The starting design was a nanobody of 119 residues, modelled with all three of its complementarity-determining regions (CDRs) against an F5/8 type C domain-containing protein from Mamiellaceae.

Target sequence: MTDMASPGAGASVVMATCSDERHPPHNALDEDERSFWVTTGLFPQEIVVKLGKTSQVTKVRTLTANVRKFSLEYCDDDEPIGFKPAFEVELGDKGPARLQTEVHQVNCRAKFLKFVIGSGWGDFASVHRISVF

Starting nanobody: QVQLQESGGGLVQSGGSLRLSCAASRNIEDFLVMGWYRQAPGNQRELVASIIGSDRIKYVDSVKGRFTISRDIAENTVYLQMNSLNPEDTAVYYCKGILLEGLEYYEYWGKGTQVTVSS

Predicted starting complex, target first:
């Protein structure tokens, strides 16, 4: 399975609602789970990933910490507008020190994916990896 | 293996000032969160001030305008300047740090320093 969110597949971050100099949004796509995007503002916080091409998306995998309310929206337009919901979930509290892998089955045609952190379990949330299949 | 050591507490009259220091045993830029918490007898430990990431600072409402958190990277030290102190600020003040090591977040606390504000 090829990760459509990898930079090698042409994916990039085109918008994020917060950015820390040491933990910027593109760290969510760099395939190094030790790097991360961190939320430094009030919830909600969002990150928009542009795929290399419009694609059928069937699975999204995330590695995060302290994420509580989490949702995905998608858009298959040439511009990141008119997002439609794919899912909304509440993730469990795995404890303050644990990274959490979540896999979500989806069925959408997308050029852009908007990941929304609606709330967290602590003062920050972090996104260490986003994978799209 | 990470140590945080607070200093600078003491007894001060209402309206006075104190500066707390938290010396860390490693580079403070490695910490995602560095901050100060306090606990008065019979109460839960509460956030006072924190630095999140590179420069996001957060204060509890009761200390805004009176307390200032800062850091000196060269000295590996985080400070809390406390001005216009009142008796309600009396508590043990703890330094907290959070860092990612490997793929796990670790939370570190100092032993605390007592601040007592007399009327």

Residues are numbered sequentially along each chain, without an antibody scheme. The binder's L32 and V33 in CDR1, together with I98, L100 and Y105 in CDR3, covered a hydrophobic surface around target F36, V38 and F124, while binder L103 lay against target E33, R34 and L99. CDR2 made more polar contacts: S54 hydrogen-bonded to target D20 and R22, R56 to the backbone of target T40, and K58 formed a salt bridge with target D123.

All structures and binding outcomes described here are computational estimates, and none was measured. Each candidate was built from, and compared with, the best design so far, called the incumbent.

## Candidate 1: S54→T

The CDR2 swap S54→T was predicted to be neutral, and the starting design remained the incumbent. Threonine adds a methyl group while preserving the hydroxyl. It kept the backbone and side-chain hydrogen bonds to target D20, and gave up the one to the backbone of target R22 at no evident net cost.

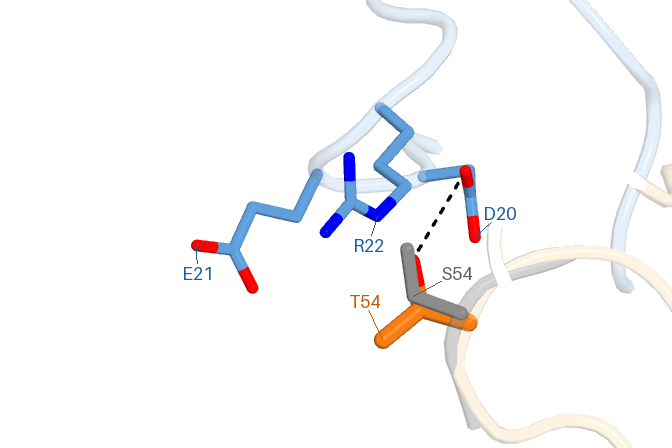
S54→T beside target D20, E21 and R22, with the old side chain in gray, the new in orange and target residues in blue. Throughout, dashed lines are the polar contacts of just the one model drawn; a bond that most other predictions lack is treated as absent in the text.

## Candidate 2: K58→V

With K58→V, also in CDR2, the design ranked better and became the incumbent. The salt bridge to target D123 gave way to nonpolar contact with target T40 and L42, and the binder's framework residue Y37 gained a hydrogen bond to D123. Exposed salt bridges often contribute little, so covering this patch with a compact side chain may have been worth more, especially as the aspartate still had a partner.

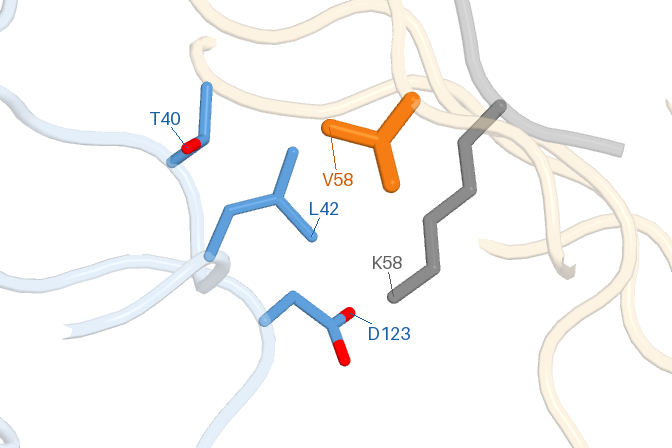
K58→V with target T40, L42 and D123.

## Candidate 3: I52→V, S54→T, L100→F

The combination of I52→V, S54→T and L100→F was predicted to be beneficial, and all three were carried forward. Binder V52 touched target V38 and T40 as isoleucine had, and T54 hydrogen-bonded to target D20 and R22. Where the incumbent's L100 had met only target F36, phenylalanine also reached F124 and H128. A ring among these aromatic side chains is a plausible source of the gain, although that swap was never tested alone. Nearby, binder Y105 exchanged its hydrogen bonds to target S126 and H128 for one to N66.

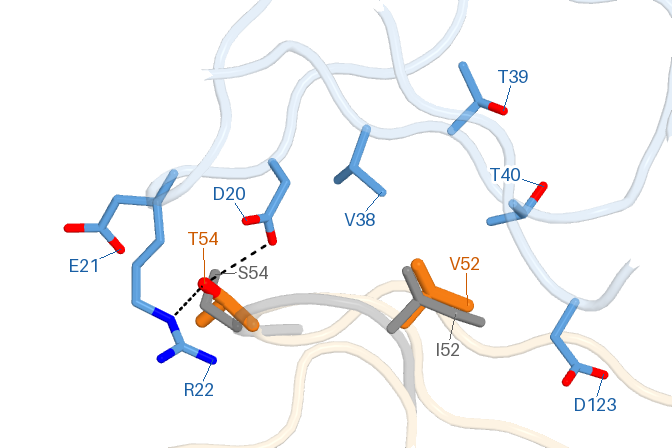
I52→V and S54→T near target D20, R22, V38 and T40.

## Candidate 4: V33→F, V52→I, D55→N, Y105→F

A candidate bearing V33→F, V52→I, D55→N and Y105→F ranked worse and was set aside. Binder N55 removed a negative charge near target D20, and F105 traded the hydrogen bond to target N66 for contact with L99 and H128. Despite their added bulk, however, binder F33 lost touch with target F124 and I52 with target V38. Poorer coverage of this hydrophobic centre may have outweighed any electrostatic relief.

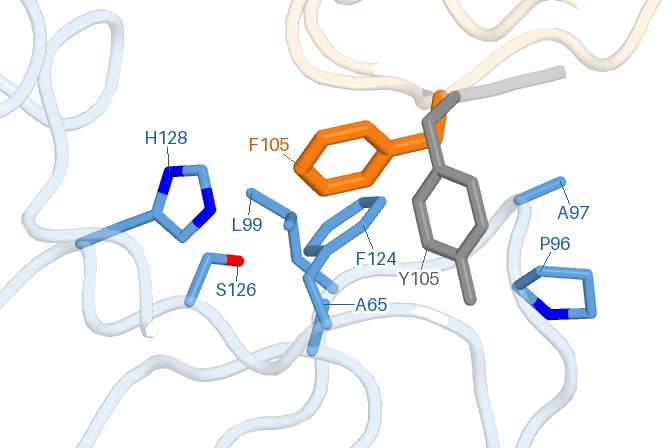
Y105→F among target A65, L99, F124 and H128.

## Candidate 5: E29→D, V52→Q, Y105→F

Together, E29→D, V52→Q and Y105→F were predicted to be deleterious. Binder D29 preserved the backbone hydrogen bond to target R22, and F105 lay broadly across target F36, L99, F124 and their neighbours. Binder Q52 found hydrogen bonds to the backbone of target G41 and D123 but no longer touched V38. The cost of burying a polar amide in place of valine is one possible explanation.

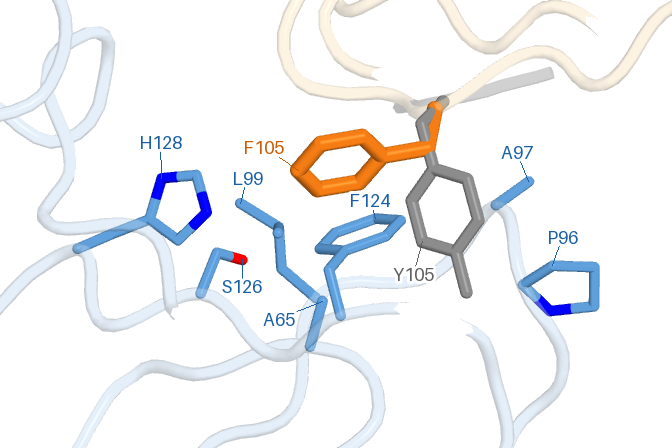
Y105→F with target A65, P96, F124 and S126.

## Candidate 6: R56→H, F100→V, L103→E

Introducing R56→H, F100→V and L103→E made the design rank far worse. Binder H56 retained the hydrogen bond to the backbone of target S19, but the short V100 reached only target F36, losing F124 and H128. Binder E103 kept leucine's neighbours while bringing a carboxylate close to target E33. Lost aromatic packing and added repulsion probably both contributed.

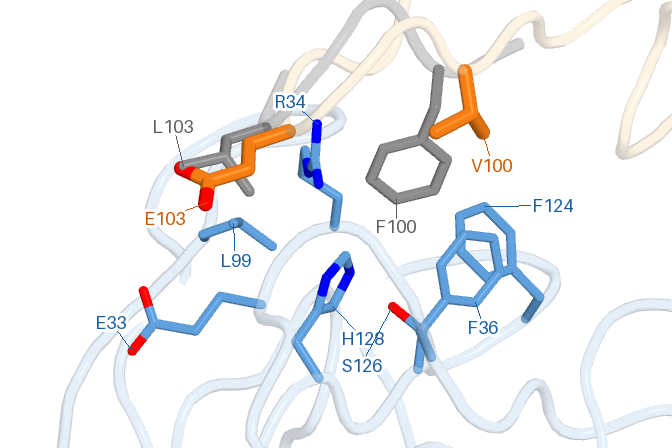
L103→E and F100→V beside target E33, R34, F36 and H128.

## Candidate 7: V52→L, F100→W, L103→R

The swaps V52→L, F100→W and L103→R were predicted to be strongly deleterious. The contacts do not readily explain this: binder L52 added target F124, W100 added target L99, and R103 formed a salt bridge with target E33. Against these gains, binder position 103 lost target R34, and T54 lost its side-chain hydrogen bond to target D20.

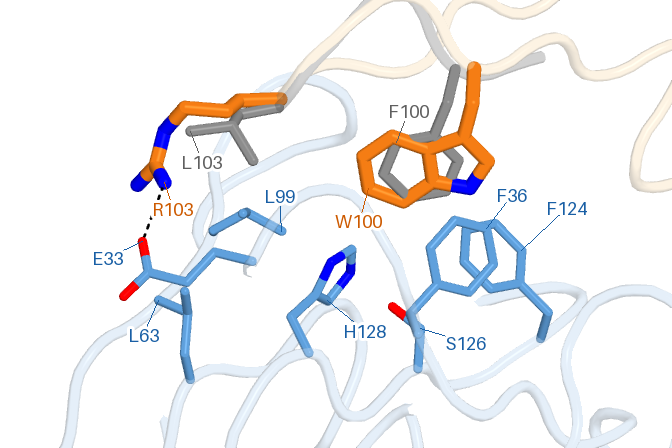
F100→W and L103→R with target E33, F36, L99 and F124.

## Candidate 8: Y105→F

On its own, Y105→F in CDR3 ranked about level with the incumbent and was not adopted. Without its hydroxyl, the ring lost the hydrogen bond to target N66, but it stayed against A65 and F124 and exchanged P96 for A97 and H128. The hydroxyl therefore appeared dispensable, which suggests that candidates 4 and 5 suffered mainly from their other swaps.

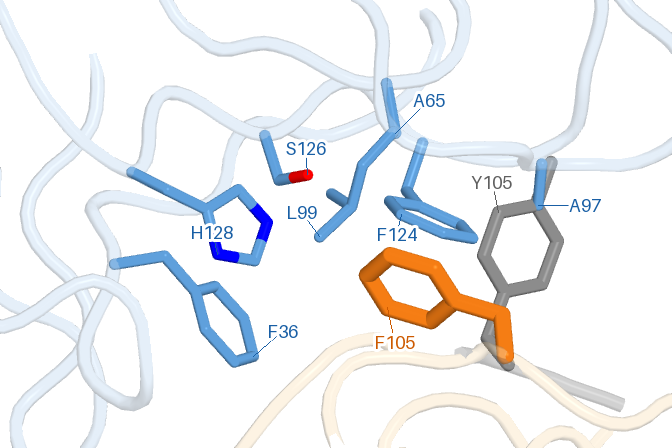
Y105→F near target A65, A97, F124 and H128.

## Candidate 9: V52→A, G53→N, D55→R, V58→T

Changing CDR2 through V52→A, G53→N, D55→R and V58→T gave a candidate that ranked far worse. It could not be placed reliably on the target, so only the old contacts offer clues. The binder's two valines had between them covered target V38, T40 and L42, and their replacements offered less nonpolar surface. Binder G53 had just grazed target D20 and R22, where a side chain might have disturbed the loop.

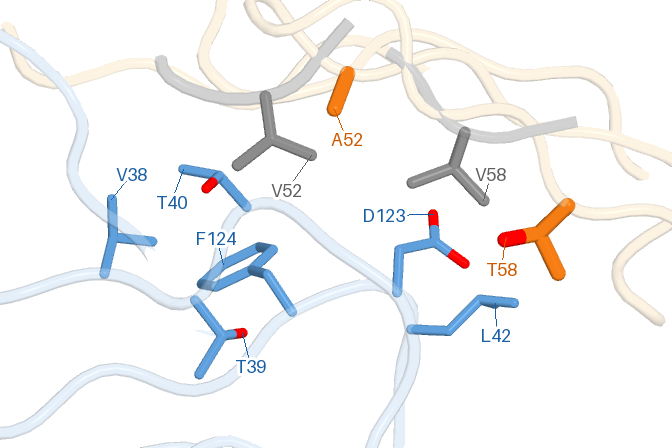
V52→A and V58→T with target V38, T40 and L42.

## Candidate 10: E29→L, G53→F, Y105→H

The prediction for E29→L, G53→F and Y105→H was strongly deleterious, and no dependable binding geometry emerged. Binder E29 had bonded to target R22 through its backbone, which leucine could in principle also do. More likely liabilities were the large ring replacing glycine and the smaller, more polar histidine where tyrosine had met target A65, P96 and F124.

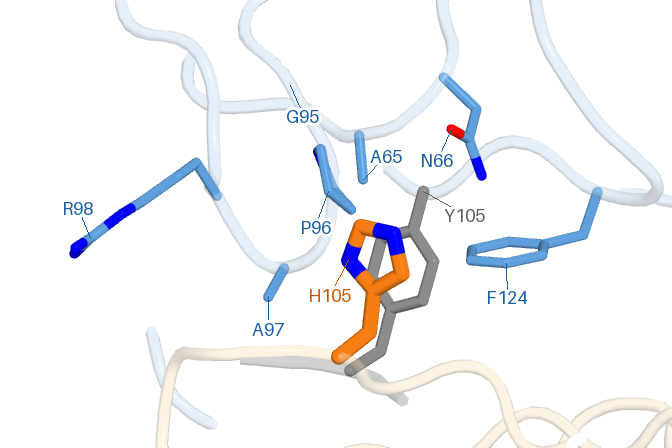
Y105→H beside target A65, N66, P96 and F124.

## Candidate 11: V52→A, G53→Y, R56→L, F100→L

With V52→A, G53→Y, R56→L and F100→L, the nanobody ranked far worse, and its position on the target was uncertain. The swaps shortened the side chain facing target V38, removed the arginine that had engaged target C18, S19 and T40, and took away the ring beside target F36. Binder G53 was again replaced, a feature shared with the previous two candidates.

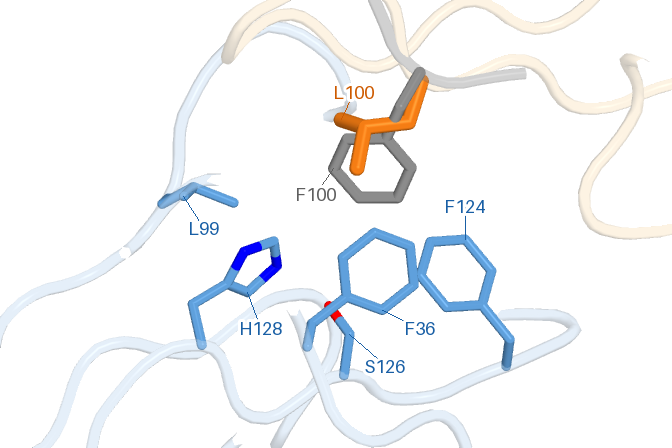
F100→L, overlaid on the incumbent's pose, with target F36, F124 and H128.

## Candidate 12: G53→R, T54→S, K96→A, F100→L

The set G53→R, T54→S, K96→A and F100→L also ranked far worse and yielded no trustworthy complex. Binder S54 and L100 had both been accommodated in the starting design. Suspicion thus fell on the loss of glycine and on K96→A, which removed a CDR3 salt bridge to target D123, though their effects could not be separated.

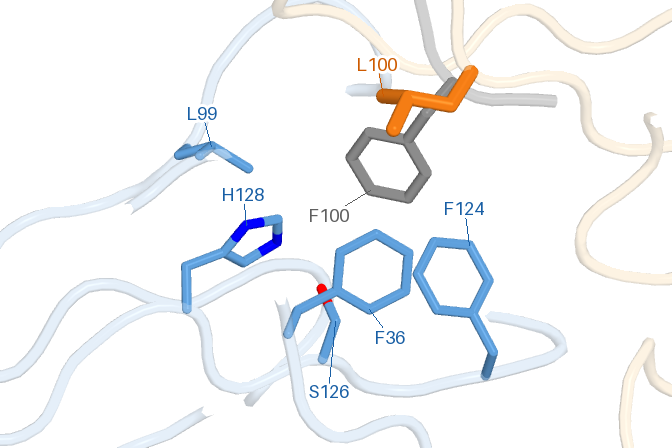
F100→L, placed on the incumbent's pose, near target F36, L99 and F124.

## Candidate 13: I98→L

The single CDR3 swap I98→L was predicted to be deleterious. Isoleucine had rested against target D123 and F124, whereas leucine kept only F124. Binder Y37 also lost its packing against D123, and R56 its contact with target C18. Because the two side chains are isomers, the result points to shape, with branching close to the backbone apparently fitting this site better.

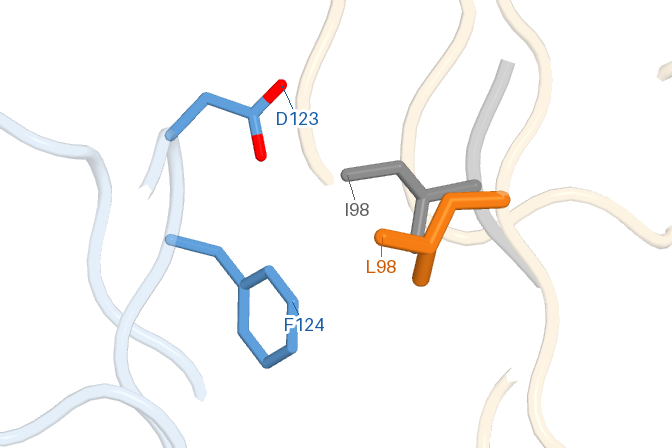
I98→L with target D123 and F124.

## Candidate 14: E29→R, V33→F, R56→L, Y105→F

Combining E29→R, V33→F, R56→L and Y105→F produced a design that ranked better and replaced candidate 3 as the incumbent. Binder R29 kept the backbone hydrogen bond to target R22 despite their like charges. Binder F33 touched both target D123 and F124, as valine had, whereas in candidate 4 it had missed F124. Binder L56 gave up target C18 and S19 to lie against D20 and T40, while F105 contacted target A65, A97, L99 and F124.

Elsewhere, binder V52 shifted from target T40 to F124, and K96 lost its salt bridge to target D123. Nonpolar packing seems to have more than repaid the lost polar contacts, but no single swap can be credited.

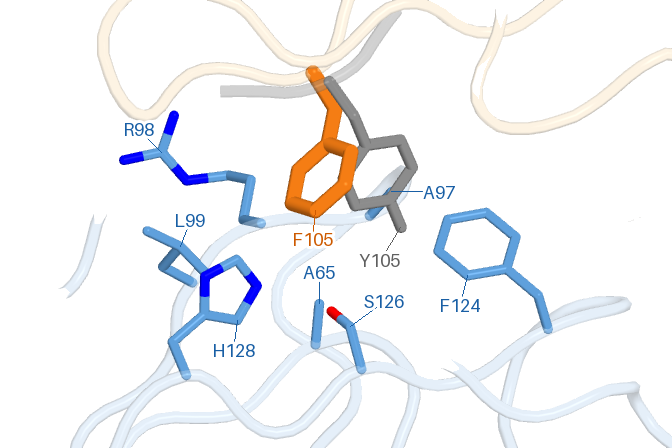
Y105→F among target A65, A97, L99 and F124.

## Candidate 15: F31→W, G53→L, T54→V, D55→E

Against the new incumbent, F31→W, G53→L, T54→V and D55→E were predicted to be strongly deleterious. Binder W31 made no consistent contact, and E55 left a negative charge beside target D20. Binder L53 reached target D20, H23 and V38, but L32 lost target H23 and V52 lost target F124, as though the leucine had displaced its neighbours. Binder V54, lacking a hydroxyl, also forfeited the side-chain hydrogen bond to D20.

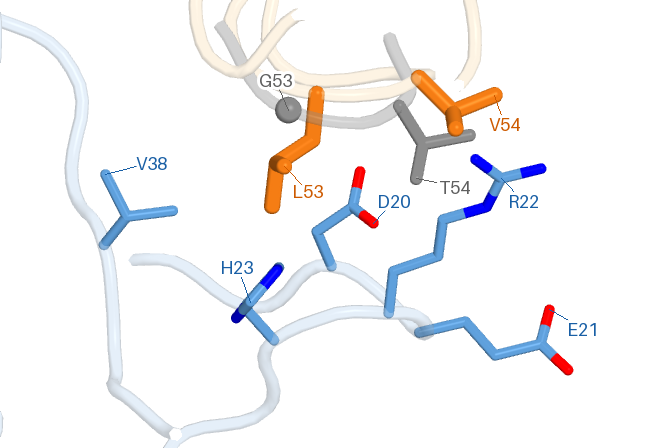
G53→L and T54→V beside target D20, R22, H23 and V38.

## Candidate 16: G53→K, L103→M, F105→L

The candidate with G53→K, L103→M and F105→L ranked far worse, with no reliable arrangement of the two chains. Both CDR3 replacements remained hydrophobic, although the ring facing target A65 and F124 was gone. The more drastic change, and perhaps the more damaging, was a long, charged lysine where glycine had skimmed target D20, R22 and H23.

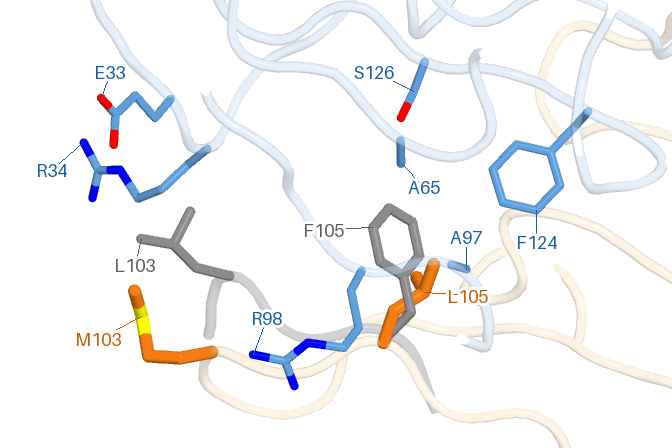
F105→L and L103→M, overlaid on the incumbent's pose, with target E33, R34, A65 and F124.

## Candidate 17: R29→E, L32→V, F105→Y

Two reversions, R29→E and F105→Y, together with L32→V, were predicted to be neutral, so the incumbent stood. Binder E29 replaced the like-charge pairing at target R22 with a salt bridge. Binder V32 lost target H23 but held F36, V38 and F124, and Y105 regained its hydrogen bond to target N66 while leaving A97, L99 and F124. These effects may have cancelled, or each may have been small.

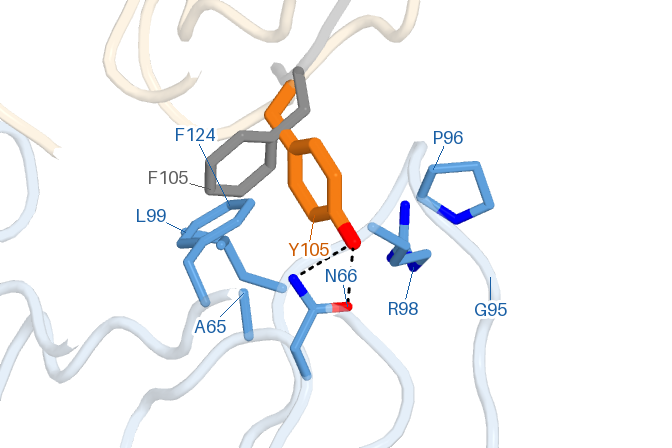
F105→Y near target A65, N66, P96 and F124.

## Candidate 18: F33→N, G53→L, L56→D, F105→K

After the swaps F33→N, G53→L, L56→D and F105→K, the design ranked far worse and had no well-defined binding mode. Besides losing glycine, it placed polar or charged groups where two rings had met target F124, and an aspartate where leucine had touched target D20. Any of these could have disrupted the interface.

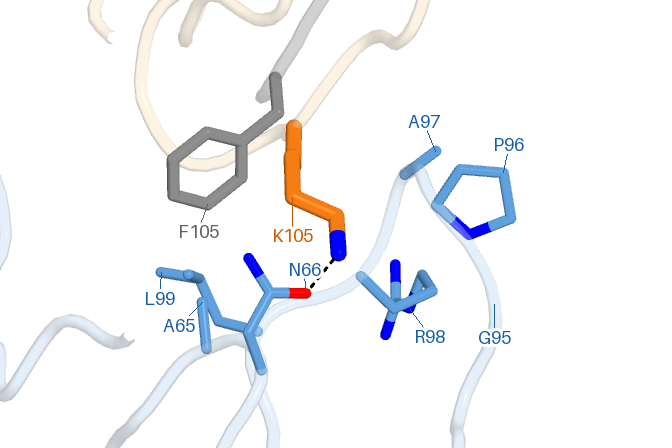
F105→K with target A65, N66, A97 and L99.

## The final design and the preferences of the target

Candidate 14 was the best design overall, ranking far better than the start and having a confidently predicted interface. It carried E29→R, V33→F, I52→V, S54→T, R56→L, K58→V, L100→F and Y105→F.

Final nanobody: QVQLQESGGGLVQSGGSLRLSCAASRNIRDFLFMGWYRQAPGNQRELVASIVGTDLIVYVDSVKGRFTISRDIAENTVYLQMNSLNPEDTAVYYCKGILFEGLEFYEYWGKGTQVTVSS

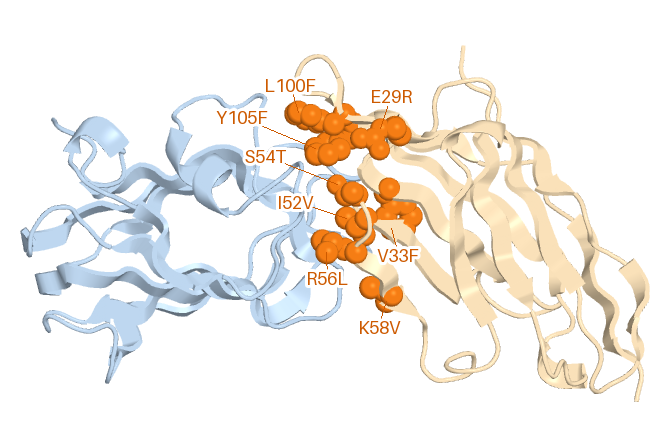
The final complex, with the target in pale blue, the binder in pale orange and side chains that differ from the start as orange spheres.

The predictions favored close hydrophobic coverage of target F36, V38 and F124, supplied by binder L32, F33, V52, I98, F100 and F105. Fit appeared to matter more than bulk: isoleucine outranked leucine at 98, and every candidate that replaced V52 or F100 fell back, though always alongside other swaps. Phenylalanine and tyrosine served about equally at 105. Around this centre, valine was preferred to lysine at binder position 58, facing target T40 and L42, and the best design had leucines at 56 and 103.

At the target loop containing D20, the predictions favored a small hydroxyl-bearing residue, serine or threonine, at binder position 54, preceded by glycine at 53. Binder position 29 tolerated either charge. The changes to avoid were a charge of either sign at 103 and, most consistently, any side chain at 53. Neither was tested alone, but every candidate containing one ranked far worse. Although G53 made little contact itself, it probably gave CDR2 the room or backbone conformation that its neighbours needed to reach the target.